A lone phenylalanine sat among many arginines at the binding site on the target, a DUF2218 domain-containing protein from Nocardia.

Target sequence: MPTLEARIPTDRPARYLRQFRTHAEAMASPRGRRLRAHAGNQHSPNTVQLRVEGTDDRTVAHFDPWGTCTLTATTNTLVIRLDAPDTTALDRLRDLITADLARFARGALTIEWNPIQFRTG

Starting sequence of the 89-residue minibinder: PLVDKMSKEEYEEILDLGYDLINVMFEADSSPPEEIVKAREKFIELGRRIYEKYGFEDKFEKFEKIVKKAVETKDAALIYFALEFFLDS

Predicted starting complex, target first:
């Protein structure tokens, strides 16, 4: 399964996770579907179902059928993992999440996506 | 709806100011009160100008009320509601 990860150094990982969660929950709501299809907010095709779950330090956003975005707040790092069924869906998720975080951070976060190979052990 | 009449630049600009206000509201309540007020007023003023430009002035009062309520109650989700109300006007 194609996977990307970004490990973003920040002194405020929980703050960015809370902001992402608020954003994703808003986009998952009936009102949020009307915010679709403009610059960087690509939640909008009727074929994509957005569902959000998690805790104070971990948020999982499901973009069915594109895949899953998992944010984890650690001590000094915001970790973002993308899982998708194919590279086309993975690229769509990557672009979407990158655009959202660029809006939240206004240049405070540098995002480098790294492929992750699945480990059997 | 207003979003269909707006330019791409106007759409990006209102989103940018909405996210700026949300950002200041999330800064762990460490933001000075004047910084929050400034971000709120920039967002509201841009909304007013765009409504006036496209002939939707009658919608402005409700938009402003939603935004002020969001800040008063510290509820960033209401800024997303204000944006939806604005764009769907």
């Amino acid at each position: 399964m194609p996977t990307l990860e970004a490990r973003i150094p920040t002194d405020r990982p929980a703050r960015y996770l809370r902001q992402f969660r608020t954003h994703a929950e808003a986009m998952a709501s009936p009102r949020g579907r009307r915010l679709r299809a403009h610059a960087g907010n690509q939640h909008s095709p009727n074929t994509v179902q957005l569902r959000v779950e998690g805790t104070d330090d971990r948020t999982v956003a499901h973009f069915d059928p594109w895949g899953t975005c998992t944010l984890t707040a650690t001590t000094n790092t915001l970790v973002i993992r993308l899982d998708a069924p194919d590279t086309t869906a993975l690229d769509r998720l990557r672009d979407l999440i990158t655009a959202d975080l660029a809006r939240f951070a206004r240049g405070a976060l540098t995002i480098e996506w790294n492929p992750i190979q699945f480990r059997t052990g | 709806p207003l979003v269909d009449k707006m330019s791409k630049e106007e759409y990006e600009e209102i989103l940018d100011l909405g996210y700026d206000l949300i950002n200041v509201m999330f800064e762990a309540d460490s933001s000075p009160p004047e910084e929050i007020v400034k971000a709120r007023e920039k967002f509201i003023e841009l909304g007013r100008r765009i409504y006036e430009k496209y002939g939707f002035e009658d919608k402005f009062e409700k938009f402003e009320k939603i935004v002020k309520k969001a800040v008063e109650t510290k509820d960033a989700a209401l800024i997303y509601f204000a944006l939806e109300f604005f764009l769907d006007s």

Every structure and binding effect below was computed, and none was measured. The binder faced the target mainly with helices 1 and 4. Each step made substitutions in the binder and was compared with the parent sequence, the best design up to that point.

## Step 1: N23->R, F26->M

In helix 1, N23 hydrogen-bonded to the target's R15, Q19 and F104 backbone, while F26 lay against target R18, Q19 and T22. Introducing N23->R and F26->M sharply lowered predicted affinity. No reliable pose emerged, and the parent stayed. An added positive charge near the target's arginines and a lost aromatic ring were both plausible causes.

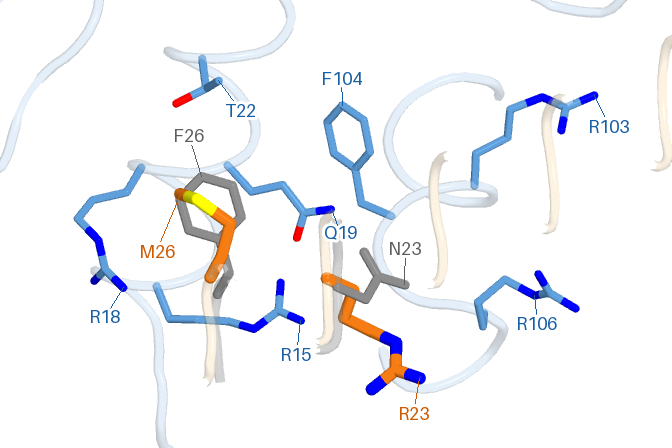
N23->R and F26->M laid onto the parent's pose near target R15, R18, Q19 and T22, with old side chains gray, new ones orange and target residues blue. Throughout, dashed lines are the polar contacts of just the one model drawn; some don't hold up in repeat predictions, and the text doesn't count them.

## Step 2: K8->Q, E84->Y

K8 in helix 1 had no lasting target contact, and E84 in helix 4 formed a salt bridge with target R34. What K8->Q and E84->Y produced was weaker predicted binding, so both were dropped. The variant's placement was too uncertain to show which substitution was responsible.

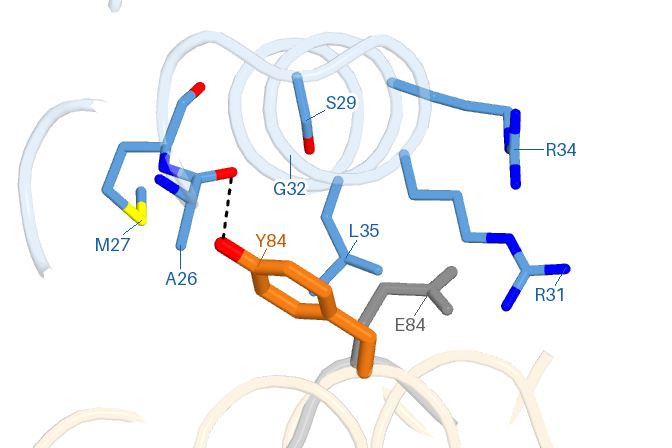
E84->Y near target M27, R31, R34 and L35.

## Step 3: E12->K, D16->Y, Y19->F, F81->M

E12 and D16 both paired with target R103, Y19 rested on target H23, R103 and F104, and F81 leaned on target R31. As for E12->K, D16->Y, Y19->F and F81->M, the binder ended up binding far worse in the model, and the parent was kept. No dependable pose was found. Trading away two acids and adding a lysine probably suited this basic surface poorly.

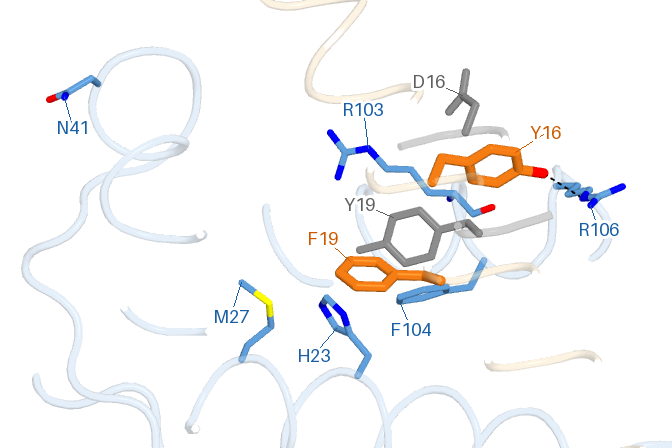
Y19->F and D16->Y near target H23, R103, F104 and R106.

## Step 4: L15->D, E27->D, E84->R, L87->Y

L15 grazed target R103, and L87 grazed target L35. E27 made salt bridges with target R12 and R15, as E84 did with R34. The model said L15->D, E27->D, E84->R and L87->Y weakened the interface, and none was kept. The pose was unresolved, though an arginine facing target R31 and R34 might have been repelled.

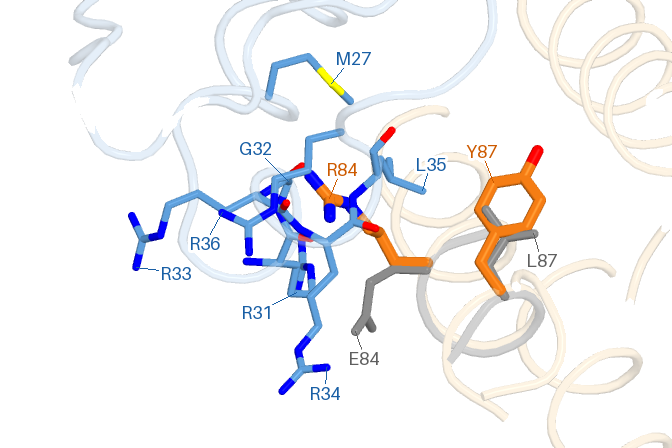
E84->R and L87->Y laid onto the parent's pose near target R31, R34 and L35.

## Step 5: E12->L, L83->M

E12 paired with target R103, while L83 in helix 4 made no regular target contact. Introducing E12->L and L83->M lowered predicted affinity, leaving the parent in place. Leucine could not form the salt bridge, but without a trustworthy pose that explanation remained a guess.

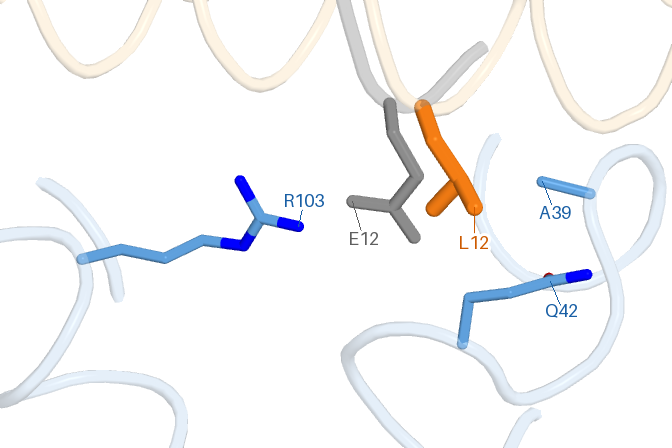
E12->L near target A39, Q42 and R103.

## Step 6: E84->F

E84 lay along target R34 and paired with its charge. What E84->F produced was much tighter predicted binding, and the variant became the parent sequence.

The ring settled against target A26, M27, R31, G32 and L35. Binder Y80 gained contact with target T22 and binder L87 with target L35, while binder V3 left target H38. Covering this largely nonpolar patch was apparently worth more than the salt bridge. Tyrosine had not helped in step 2, perhaps because its hydroxyl fitted poorly, although K8->Q clouded that comparison.

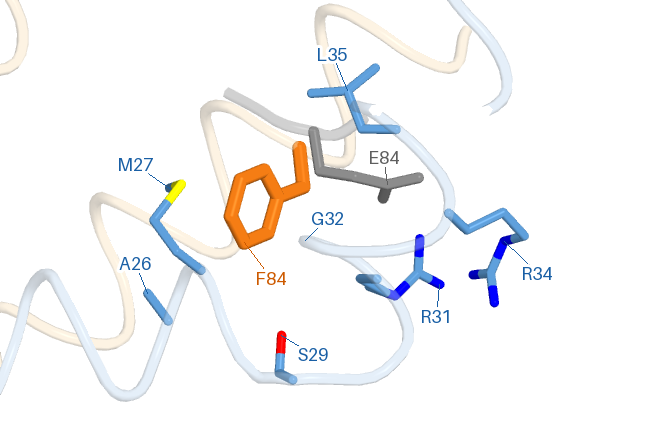
E84->F near target A26, M27, R31, G32, R34 and L35.

## Step 7: D20->E, E27->Q, F81->V, F84->V

D20 paired with target R106, and E27 with target R12 and R15. F81 touched target R31, and F84 covered the nonpolar patch. As for D20->E, E27->Q, F81->V and F84->V, the binder ended up with far worse predicted binding, and the set was discarded. It had no convincing pose. Valine was probably too short to replace the ring at 84, though the other substitutions could have contributed.

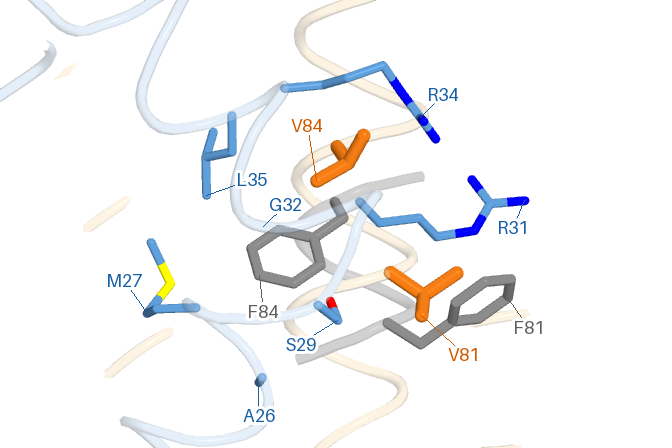
F84->V and F81->V near target A26, M27, R31 and L35.

## Step 8: D4->W, Y19->I, Y80->W, F84->E

D4, in the opening loop, brushed target H38, and Y19 lay on target R103 and F104. Y80 hydrogen-bonded to target H23 and touched T22, A26 and M27, while F84 occupied its patch. The model said D4->W, Y19->I, Y80->W and F84->E greatly weakened the interface, so the parent stood.

The binder docked differently: W4 lay near target R106, I19 on Q19 and T22, W80 on T22, H23 and F104, and E84 on R103 and F104. Changing three contacting aromatics together had probably removed the fit that fixed its orientation.

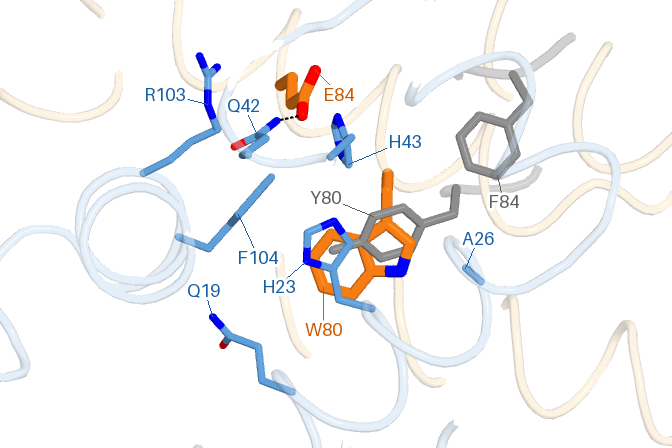
Y80->W and F84->E near target H23, R103 and F104.

## Step 9: I22->Y

I22 in helix 1 rested on target Q19. Introducing I22->Y lowered predicted affinity, and isoleucine was retained.

The tyrosine hydrogen-bonded to the backbone of target Q19 and touched Q19, T22 and F104. However, binder Y19 lost target F104, binder Y80 lost target T22, and binder N23 lost its backbone hydrogen bond to target R15. The larger ring seemed to make its contacts at its neighbors' expense.

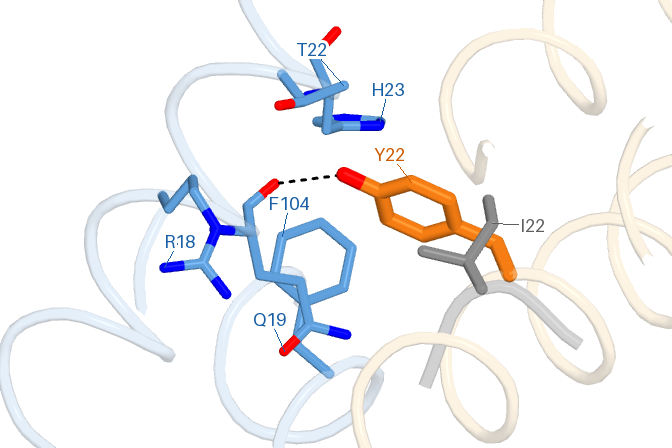
I22->Y near target Q19, T22 and F104.

## Step 10: D16->A, N23->Y, F26->Q, E27->D

In this parent, D16 paired with target R106, and N23 bonded to target R15, Q19 and F104. F26 spread over target R15, R18, Q19 and T22, and E27 bridged target R12 and R15. What D16->A, N23->Y, F26->Q and E27->D produced was much weaker predicted binding, and none was carried forward.

A16 only skimmed target R106, and D27 kept the salt bridge to R15 alone. Y23 lay on target R15, Y16 and Q19, bonding to R15, while Q26 bonded to R18 and T22. These polar contacts apparently could not repay the lost ring and salt bridges.

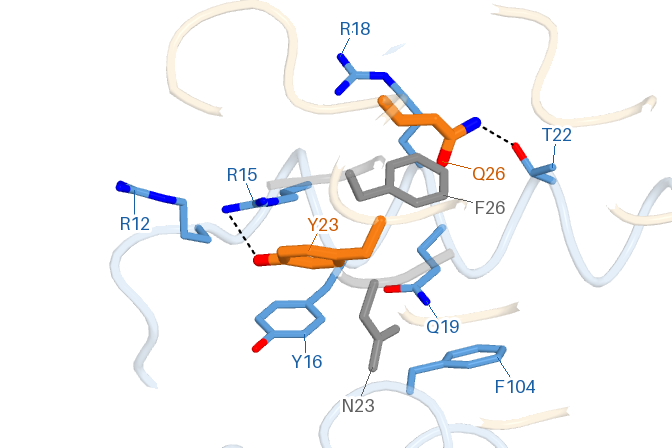
N23->Y and F26->Q near target R15, Y16, R18, Q19 and T22.

## Step 11: F26->S

F26 covered target R15, R18, Q19 and T22. As for F26->S, the binder ended up binding far worse in the model, so phenylalanine stayed.

Serine made only a backbone hydrogen bond to target R15. Binder D20 also lost target R106, and binder F81 lost target R31. This isolated substitution suggested that a broad ring against the long arginine and glutamine side chains steadied the whole interface.

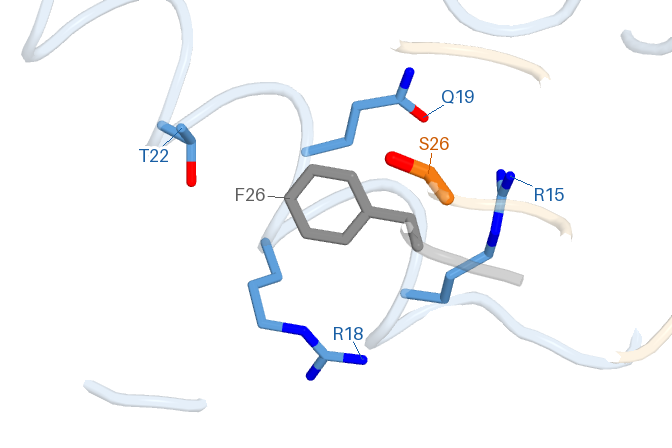
F26->S near target R15, R18, Q19 and T22.

## Step 12: E27->K

E27 formed salt bridges with target R12 and R15. The model said E27->K weakened the interface, and it was not adopted. Lysine hardly reached either arginine, and binder F81 lost target R31. Repulsion had probably replaced attraction, with no packing to compensate.

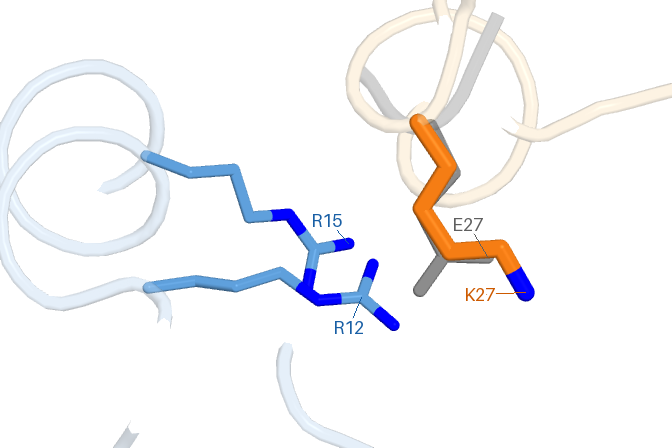
E27->K near target R12 and R15.

## Step 13: E27->W

The parent's E27 still paired with target R12 and R15. Introducing E27->W kept predicted affinity about the same, and the parent was not replaced.

Tryptophan lay against target R12, R15, Y16 and R106 and hydrogen-bonded to the F104 backbone. Binder V3 regained target H38, and binder E35 replaced D20 as the partner of target R106, while binder Y19 and I22 lost target F104 and Q19, respectively. Aromatic packing against arginines seemed roughly to offset the losses.

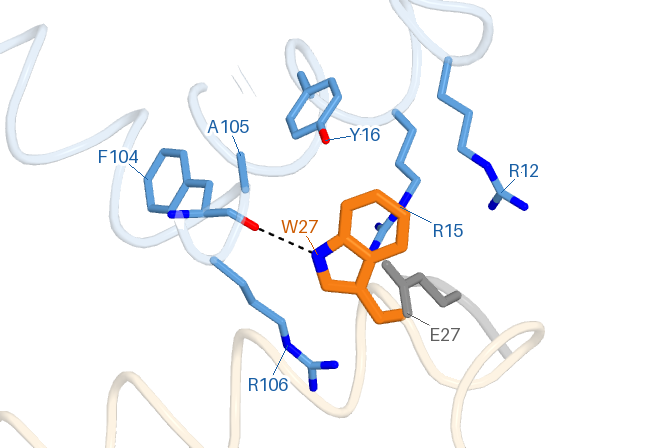
E27->W near target R12, R15, Y16, F104 and R106.

## Step 14: V3->I, F81->E

V3, in the opening loop, lightly touched target L35 and A39, and F81 leaned on target R31. What V3->I and F81->E produced was tighter predicted binding, and both entered the parent sequence.

I3 reached target H38, E81 formed a salt bridge with target R31, and binder F26 gained a backbone hydrogen bond to target R12. Longer reach and charge pairing were both plausible benefits, but they were not tested separately.

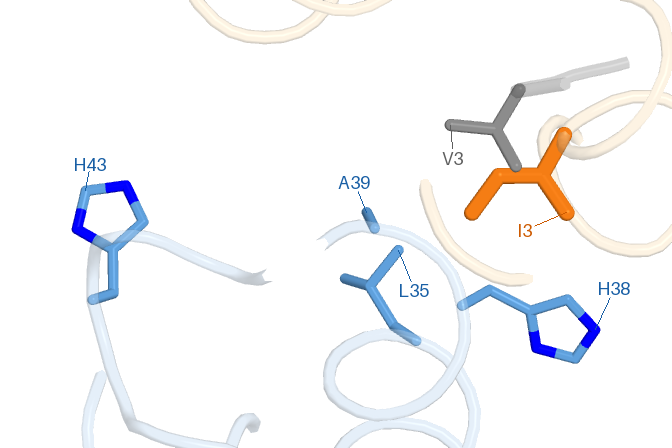
V3->I near target L35, H38, A39 and H43.

## Step 15: Y11->F, D16->E, E27->D, K74->L

Y11 in helix 1 rested on target L35 and A39. D16 had a backbone hydrogen bond to target R106, E27 now paired only with target R15, and K74 sat in a loop without steady target contact. As for Y11->F, D16->E, E27->D and K74->L, the binder ended up with far better predicted binding, and all four were carried forward.

F11 added target H38 to its contacts, and D27 bridged both target R12 and R15. Neither E16 nor L74 held a contact. Binder L15 gained target L35 and binder E35 paired with target R106, while F84 lost target M27. Better nonpolar packing and charge pairing may both have helped. No single substitution could be credited, and E27->D had also appeared in the weaker variants of steps 4 and 10.

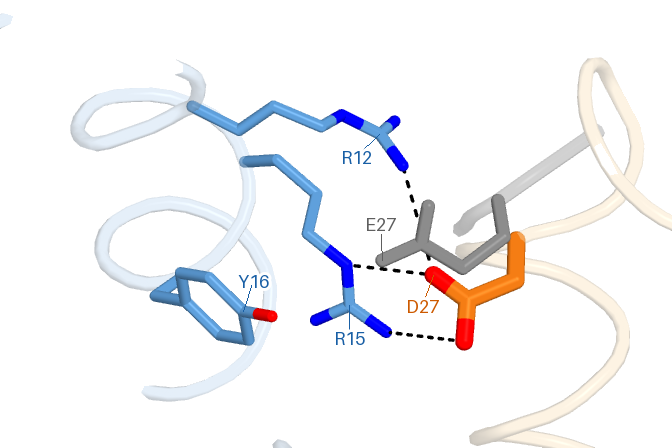
E27->D near target R12, R15 and Y16.

## Step 16: E12->L, F26->T, D27->S, E81->D

E12 no longer had a steady target partner. F26 lay on target R15, R18 and Q19 and bonded to R12, D27 bridged target R12 and R15, and E81 paired with target R31. The model said E12->L, F26->T, D27->S and E81->D greatly weakened the interface, so the parent remained.

T26 engaged only target Q19, S27 just brushed target R106, and L12 and D81 held no contact. Binder D88 took over target R31, and binder Y19 lost target H43. The shorter side chains at 26, 27 and 81 probably gave up too much packing and charge pairing.

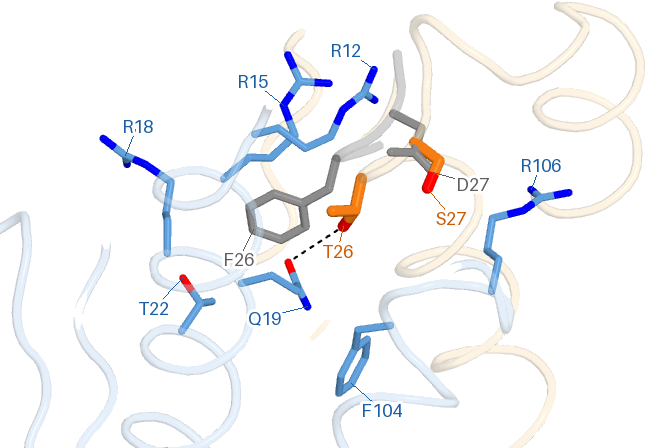
F26->T and D27->S near target R12, R15, Q19 and R106.

## Step 17: D27->P

D27, near the end of helix 1, bridged target R12 and R15. Introducing D27->P sharply lowered predicted affinity, and aspartate was kept.

Proline scarcely touched either arginine. Binder F26 lost its backbone hydrogen bond to target R12, although binder D88 gained a salt bridge with target R31. Besides removing the charge, proline may have distorted the helix, since it lacks a backbone NH.

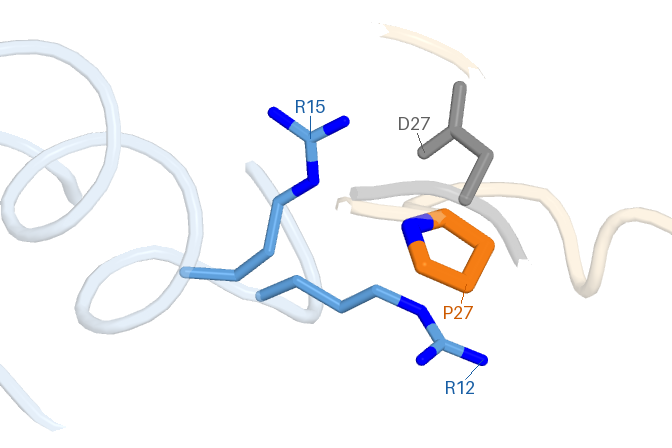
D27->P near target R12 and R15.

## What the predictions favored

The best design came from step 15 and carried V3->I, Y11->F, D16->E, E27->D, K74->L, F81->E and E84->F. Its interface was modelled with confidence, and it was predicted to bind far better than the starting design.

Final sequence: PLIDKMSKEEFEEILELGYDLINVMFDADSSPPEEIVKAREKFIELGRRIYEKYGFEDKFEKFEKIVKKAVETLDAALIYEALFFFLDS

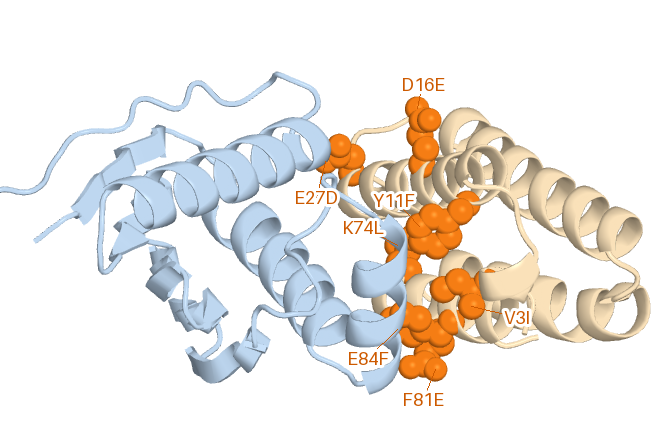
The whole final complex, with the target pale blue, the binder pale orange and side chains that differ from the start as orange spheres.

The predictions favored aromatic rings on the target's packing surfaces, with acids facing the surrounding arginines. The clearest evidence supported phenylalanine at binder position 84, against target A26, R31, G32 and L35, and at 26, across target R15, R18 and Q19. Binder I3, F11, L15 and L87 extended the nonpolar cover around target L35 and H38. Binder Y19 and Y80 combined packing with hydrogen bonds to target histidines, and N23 bonded to target Q19 and the R103 backbone, though none of these was tested alone.

Among the binder's acids, D27 faced target R12 and R15, D29 faced R12, E35 faced R106 and E81 faced R31. Charge pairing was not always the best option, since phenylalanine outperformed glutamate at 84 and tryptophan roughly matched it at 27. The predictions argued against lysine or proline at 27, a small polar residue at 26 and a bulky tyrosine at 22. With less certainty, they also disfavored added positive charge elsewhere on the binding face and shorter side chains at 81 and 84.